# Substitutions in a nanobody modelled against a bacterial TfoX/Sxy family protein

A lone tyrosine, set among glutamates on a helix, distinguished the site on the target, a bacterial TfoX/Sxy family protein. The binder was a 124-residue nanobody. All structures and binding effects described here were computed, and none was measured.

Target sequence: MLKDLKSLGPQAIAWLNSLGIYSEADLRALGPVAAYRQLKLAYPDRVTRNALWSLAGALAGVDWRALPPEYKAELLAELEQG

Starting nanobody: QVQLQESGGGLVQPGSSLRLSCAASGFTFNDYTMHWVRQAPGKGPEWVSSIIVKYDIKNYATSVKGRFSISRDNPSKTLYLQMNSLRPEDSAVYYCAARSRFYQSYRVESFDYRGQGTQVTVSS

Predicted complex (target, then binder):
């Protein structure tokens, strides 16, 4: 379940649920960048870059503050391709 | 051509340990996130663990966390899953799978590559 992903707060879970993303499997199939894009499209004034870091951290199983800087740069580069 | 070959499965008693291996070839190992996925008879696939190879970032399903450990050896392009404290509900065919880290976000689909699987059976 999404609540089992410790880096996701209640707000992020509520946003993901509103988009039909209810489980870890749904989120993993989508990946952090695609999930962030959907959230940003749905909630452009509320969703910030921190949501990307939280999603990436949750799927990687680490606190987002521990994500390597090079990995963050790769995520941003992928985001700019879309 | 890409190949993924799992090995190390078997029949064991509850509480036992097994180490699965996955020999990989045909792609740049460091460009991929490697995964273990398992499938029990009559059930859908269940994600077990992943490693972002370049950064050594490891993750586990809640059902196996604390019992399973993913690792790899880059020179031999071999992925491992150390499975400790095995339970009957861990019985499944275990597959290794690969998904590129680059430019795959447009299509949220199955893994780029998957092996043929190795059977793990945990019973008395």

Residues were numbered sequentially along each chain, without an antibody scheme. In the starting model, the binder's CDR2 loop lay against that tyrosine, target Tyr71, while both CDR2 and CDR3 reached nearby target Glu74. Each variant was made from, and compared with, the best design so far, called the working design.

## Asparagine in place of Ser105

Binder Ser105, in CDR3, hydrogen-bonded to target Arg37 and, through its backbone, to Glu78. Asparagine strengthened the modelled interaction and was kept. It bonded to the backbone of target Ala29 and rested against Leu30, suggesting that the longer amide suited this exposed stretch of main chain.

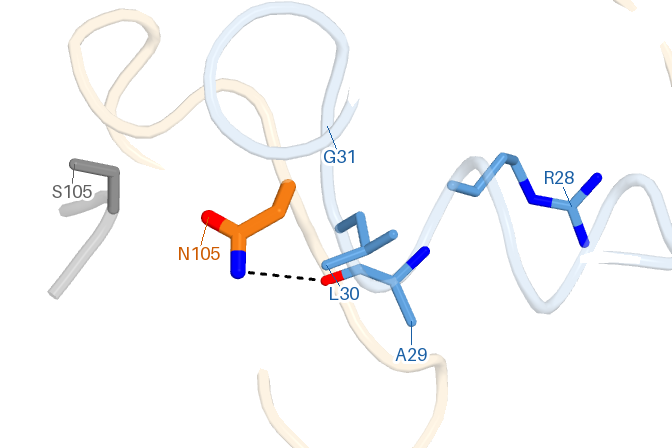
Asparagine (orange) in place of Ser105 (gray), with target Arg28 to Gly31 (blue) and the old binder laid onto the new pose. In every panel, a dashed line is a polar contact in that particular model; the text goes by what most predictions agree on, which may be fewer bonds.

## Valine in place of Tyr55

Binder Tyr55, in CDR2, lay across target Pro68, Glu70, Tyr71 and Glu74 and hydrogen-bonded to the last. With valine, the modelled interaction became much weaker, so tyrosine stayed. No reliable pose emerged; the short, branched side chain probably could not span this surface.

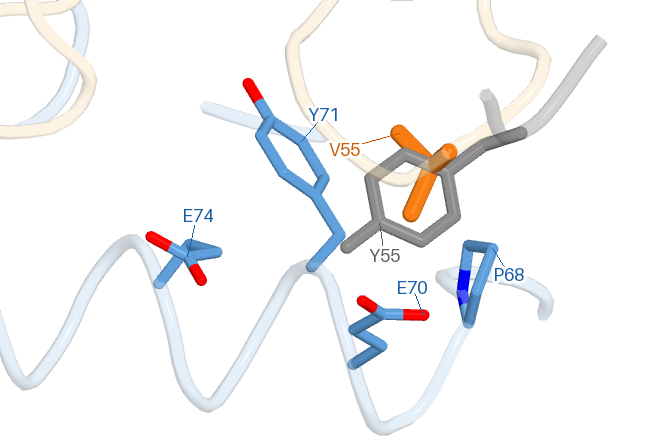
Valine in place of Tyr55, with target Pro68, Glu70, Tyr71 and Glu74.

## Lysine in place of Phe102

Binder Phe102, in CDR3, only grazed target Glu74 and Glu78. Lysine gave a stronger modelled interaction and joined the working design. Its own contact was equally faint, although a positive charge plausibly suited the acidic surroundings. The pose shifted: binder Trp47 reached target Glu24 and Ala25, the backbone of binder Tyr103 bonded to target Glu78, and binder Asn105 left target Leu30.

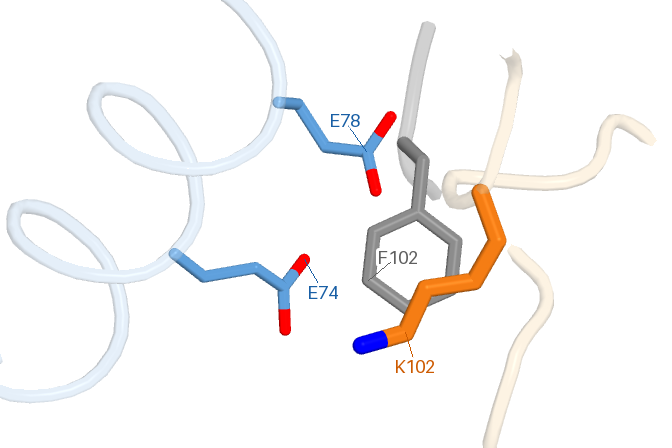
Lysine in place of Phe102, with target Glu74 and Glu78 and the old binder laid onto the new pose.

## Serine in place of Gln104, phenylalanine in place of Tyr106

In CDR3, the backbone of binder Gln104 bonded to target Arg37, and binder Tyr106 touched target Val33, Ala34 and Arg37. The pair left the modelled interaction essentially unchanged and was not retained. Serine bonded to target Glu78, while phenylalanine stayed against Ala34 and Arg37 and made a backbone bond to Gln38. Binder Tyr103 lost its bond to target Glu78 as other bonds formed, so gains and losses may have cancelled.

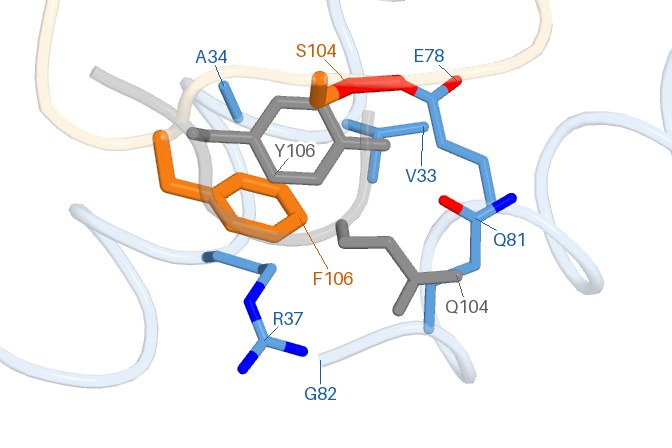
Serine in place of Gln104 and phenylalanine in place of Tyr106, with target Val33, Ala34, Arg37 and Glu78.

## Tyrosine in place of Arg99, glycine in place of Tyr106

Binder Arg99, in CDR3, bonded to the backbone of target Ala29 and Leu30, while binder Tyr106 still covered target Val33, Ala34 and Arg37. The modelled interaction weakened sharply, and both substitutions were dropped. In a shifted pose, the new tyrosine touched target Ala29 without those bonds, and glycine made no lasting contact. Either loss could have been responsible.

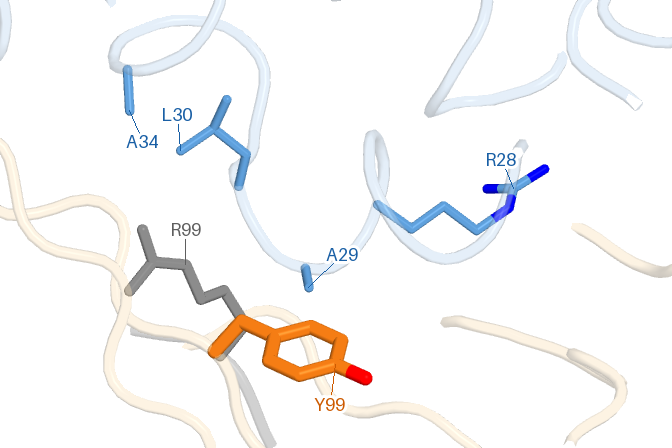
Tyrosine in place of Arg99, with target Arg28, Ala29, Leu30 and Ala34.

## Phenylalanine in place of Tyr106, serine in place of Phe111

Binder Tyr106 sat on the same patch, and binder Phe111, also in CDR3, leaned on target Ala29. Together the substitutions made the modelled interaction stronger, and both were carried forward. The pose moved, bringing binder Phe106 against target Arg28, with backbone-to-backbone bonds to Arg28 and Ala29. Serine had no consistent partner, but binder Gln104 reached target Pro32 and Tyr71. This rearrangement may explain the gain, which could not be assigned to either substitution alone.

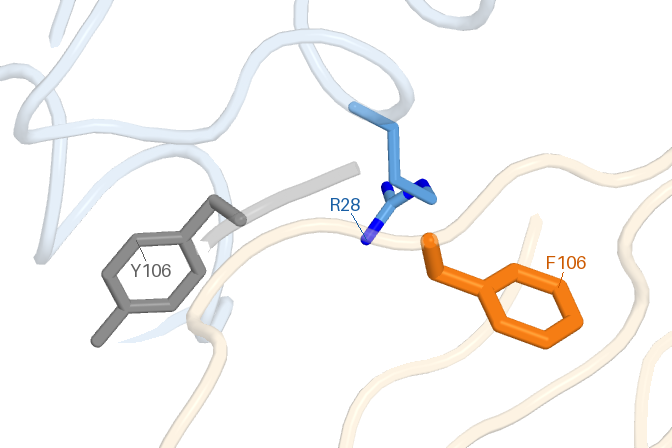
Phenylalanine in place of Tyr106, with target Arg28 and the old binder laid onto the new pose.

## Glutamine in place of Tyr55, asparagine in place of Arg101

Both binder residues engaged target Glu74, Tyr55 by a hydrogen bond and Arg101, from CDR3, by a salt bridge. A far weaker modelled interaction followed, and the variant was discarded. It could not be placed with confidence, perhaps because a broad ring and a complementary charge had been removed together.

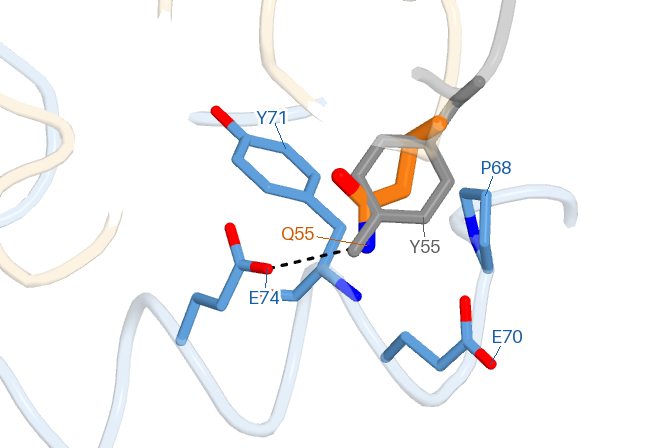
Glutamine in place of Tyr55, with target Pro68, Glu70, Tyr71 and Glu74.

## Serine in place of Lys58, proline in place of Ser100

Binder Lys58, in CDR2, brushed target Ala60, and binder Ser100, in CDR3, had no persistent target contact. The modelled interaction grew stronger, making this the working design. Neither new residue made substantial contact, although binder Arg101 now lay against target Tyr71. Proline may have stiffened the loop, but direct contacts did not explain the result.

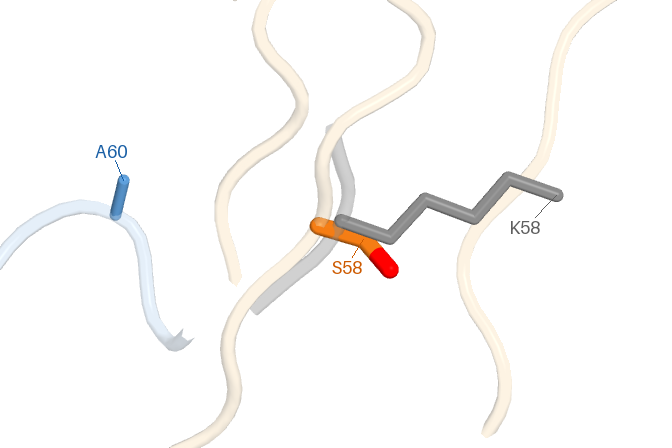
Serine in place of Lys58, with target Ala60.

## Tyrosine in place of Arg101

Binder Arg101 touched target Tyr71 and paired with Glu74. Tyrosine greatly weakened the modelled interaction and was rejected. The pose became uncertain, probably because a neutral ring could not replace the salt bridge.

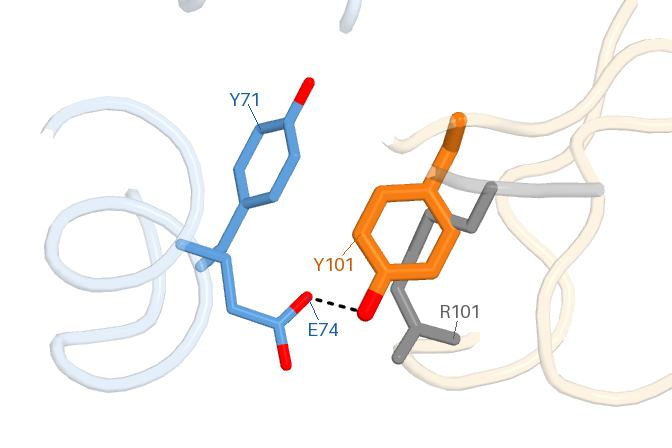
Tyrosine in place of Arg101, with target Tyr71 and Glu74.

## Lysine in place of Ser58, tyrosine in place of Phe106

Binder Ser58 skimmed target Ala60 and Gly61, while binder Phe106 held target Arg28 through packing and a backbone bond. Restoring both starting residues made the modelled interaction much weaker, and the working design stood. Lysine scarcely reached target Ala60, and tyrosine found no stable contact. Losing the hold on target Arg28 was a plausible cause, though the two effects were not separated.

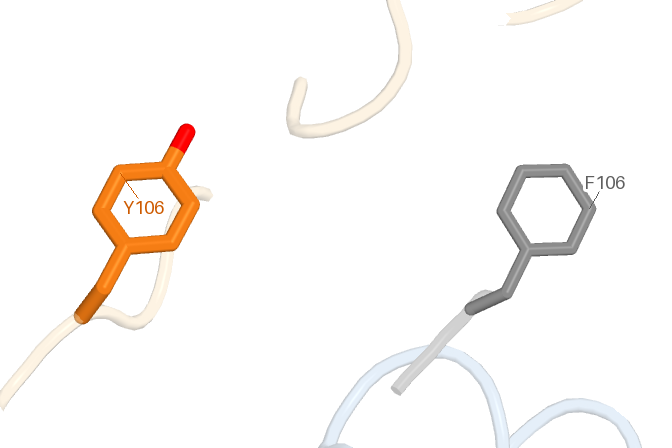
Tyrosine in place of Phe106, with the old binder laid onto the new pose and no target residue near enough to draw.

## Phenylalanine in place of Tyr55

Binder Tyr55 covered target Pro68, Glu70 and Tyr71 and bonded to Glu74. The modelled interaction was about as strong with phenylalanine, and tyrosine was retained. The new ring kept the first three contacts but lost target Glu74, implying that the ring mattered more than the hydroxyl.

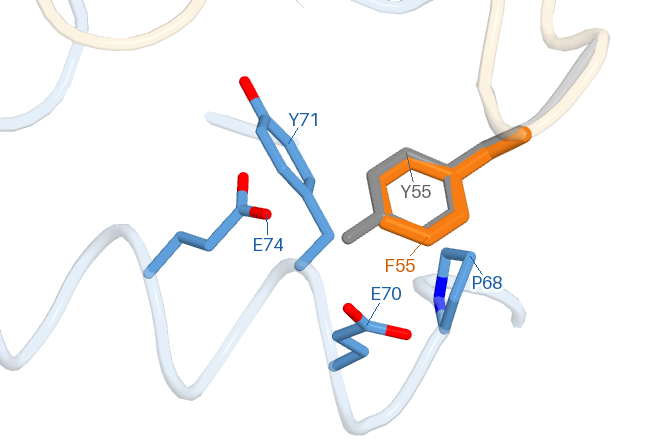
Phenylalanine in place of Tyr55, with target Pro68, Glu70, Tyr71 and Glu74.

## Glycine in place of Tyr55

Glycine removed the binder side chain that spanned target Pro68, Glu70, Tyr71 and Glu74. The modelled interaction weakened severely, and the variant was set aside. As with valine, no dependable pose was found, consistent with a need for aromatic packing.

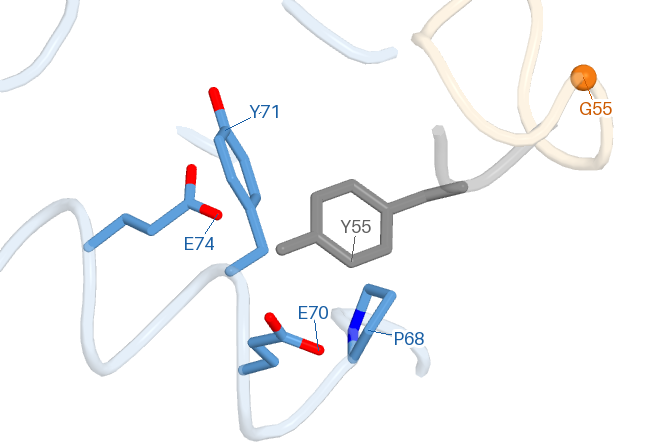
Glycine in place of Tyr55, laid onto the earlier design's pose, with target Pro68, Glu70, Tyr71 and Glu74.

## Threonine in place of Ser58, phenylalanine in place of Asn105

Binder Ser58 lightly touched target Ala60 and Gly61; binder Asn105 bonded to the backbone of target Ala29 and again contacted Leu30. This pair produced a much weaker modelled interaction and was not kept. Threonine remained peripheral, while phenylalanine spread over target Arg28, Gly31, Pro32 and Leu59. That packing apparently failed to offset the loss of asparagine's bond and of the backbone bond between binder Phe106 and target Arg28.

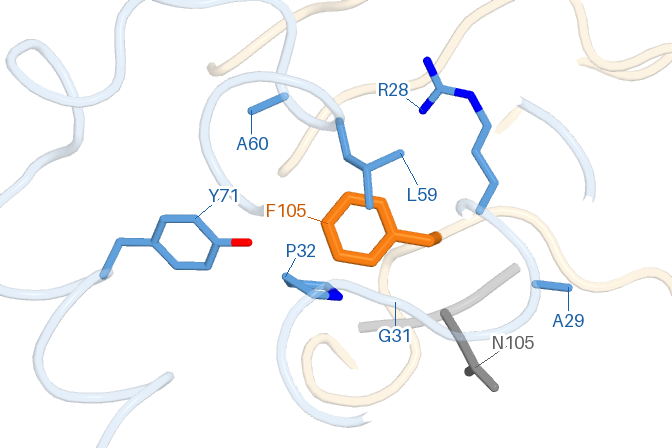
Phenylalanine in place of Asn105, with target Arg28, Ala29, Gly31, Pro32 and Leu59.

## Leucine in place of Ile52, tyrosine in place of Asn59

In CDR2, binder Ile52 met target Tyr71, and binder Asn59 bonded to the backbone of target Leu59 while touching Ala60 and Gly61. The modelled interaction was far weaker, so neither substitution was adopted. Leucine preserved the contact with target Tyr71; tyrosine lay on Leu59 and Ala60 without the bond. Binder Asn105 also lost its bond to target Ala29, and both missing bonds may have contributed.

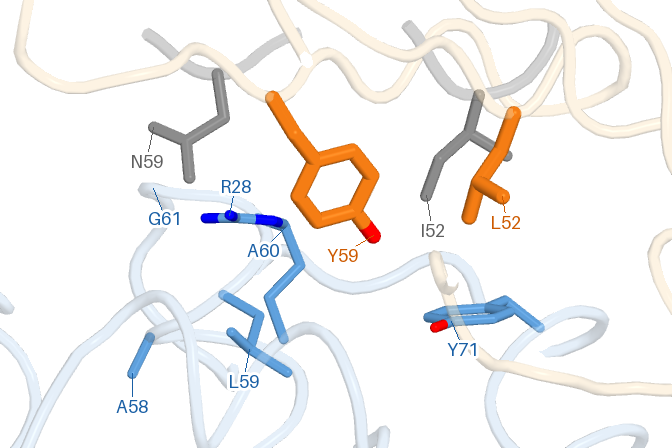
Leucine in place of Ile52 and tyrosine in place of Asn59, with target Leu59, Ala60, Gly61 and Tyr71.

## Serine in place of Gln104

Binder Gln104 now rested against target Pro32, Leu75 and Glu78. Serine strengthened the modelled interaction and entered the working design. It still touched target Pro32 and bonded to Glu78 through both backbone and hydroxyl, a grip that short polar residues often make on carboxylates. The earlier paired variant had shown no gain, possibly because its different pose allowed only the side-chain bond.

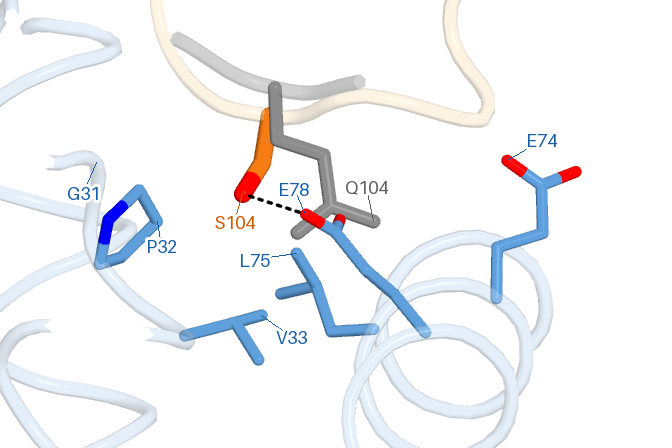
Serine in place of Gln104, with target Pro32, Leu75 and Glu78.

## Isoleucine in place of Ser58, leucine in place of Arg101

Binder Ser58 made marginal contact with target Ala60, and binder Arg101 formed its salt bridge with target Glu74. These substitutions weakened the modelled interaction greatly and were dropped. No trustworthy pose resulted. Loss of the charge was a likely cause, although isoleucine could also have contributed.

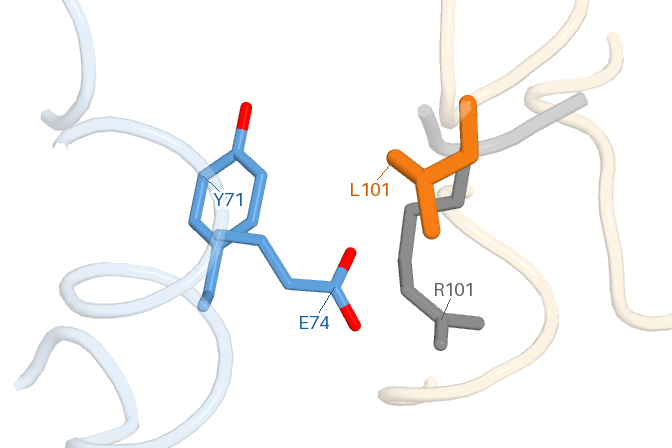
Leucine in place of Arg101, with target Tyr71 and Glu74.

## Lysine in place of Asn59

Binder Asn59 bonded to the backbone of target Leu59 and fitted against Ala60 and Gly61. With lysine the modelled interaction became much weaker, and asparagine remained. The binder's placement was unresolved; a long, charged side chain probably could not reproduce the compact amide's fit.

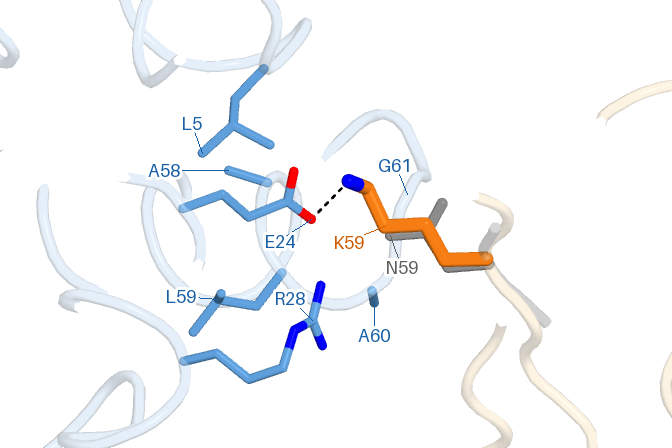
Lysine in place of Asn59, with target Arg28, Leu59, Ala60 and Gly61.

## The final design and what the predictions favored

The best design carried Ser58, Pro100, Lys102, Ser104, Asn105, Phe106 and Ser111. Its modelled interaction was far stronger than the starting nanobody's, and its interface was predicted with confidence.

Final nanobody: QVQLQESGGGLVQPGSSLRLSCAASGFTFNDYTMHWVRQAPGKGPEWVSSIIVKYDISNYATSVKGRFSISRDNPSKTLYLQMNSLRPEDSAVYYCAARPRKYSNFRVESSDYRGQGTQVTVSS

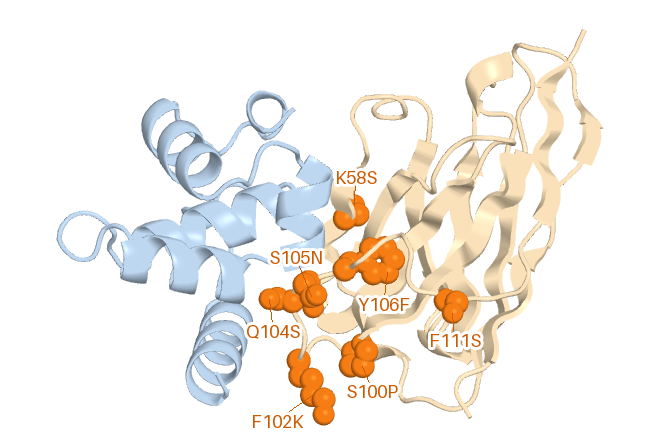
The final complex, with the target pale blue, the binder pale orange and side chains differing from the start as orange spheres.

Along the target's acidic helix, the predictions favored an aromatic ring at binder position 55 over target Pro68, Glu70 and Tyr71, arginine at binder position 101 opposite target Glu74, and serine at binder position 104 facing target Glu78. Nearby, lysine was preferred to phenylalanine at binder position 102.

Elsewhere they favored hydrogen bonds to the target's backbone: compact amides at binder positions 59 and 105 for target Leu59 and Ala29, and the main chain of binder Phe106 alongside target Arg28 and Ala29. The evidence for Phe106, as for Ser58, Pro100 and Ser111, came only from paired substitutions. In the binder, the predictions argued against removing the ring at 55, neutralizing 101, or exchanging either interface asparagine for a bulky side chain.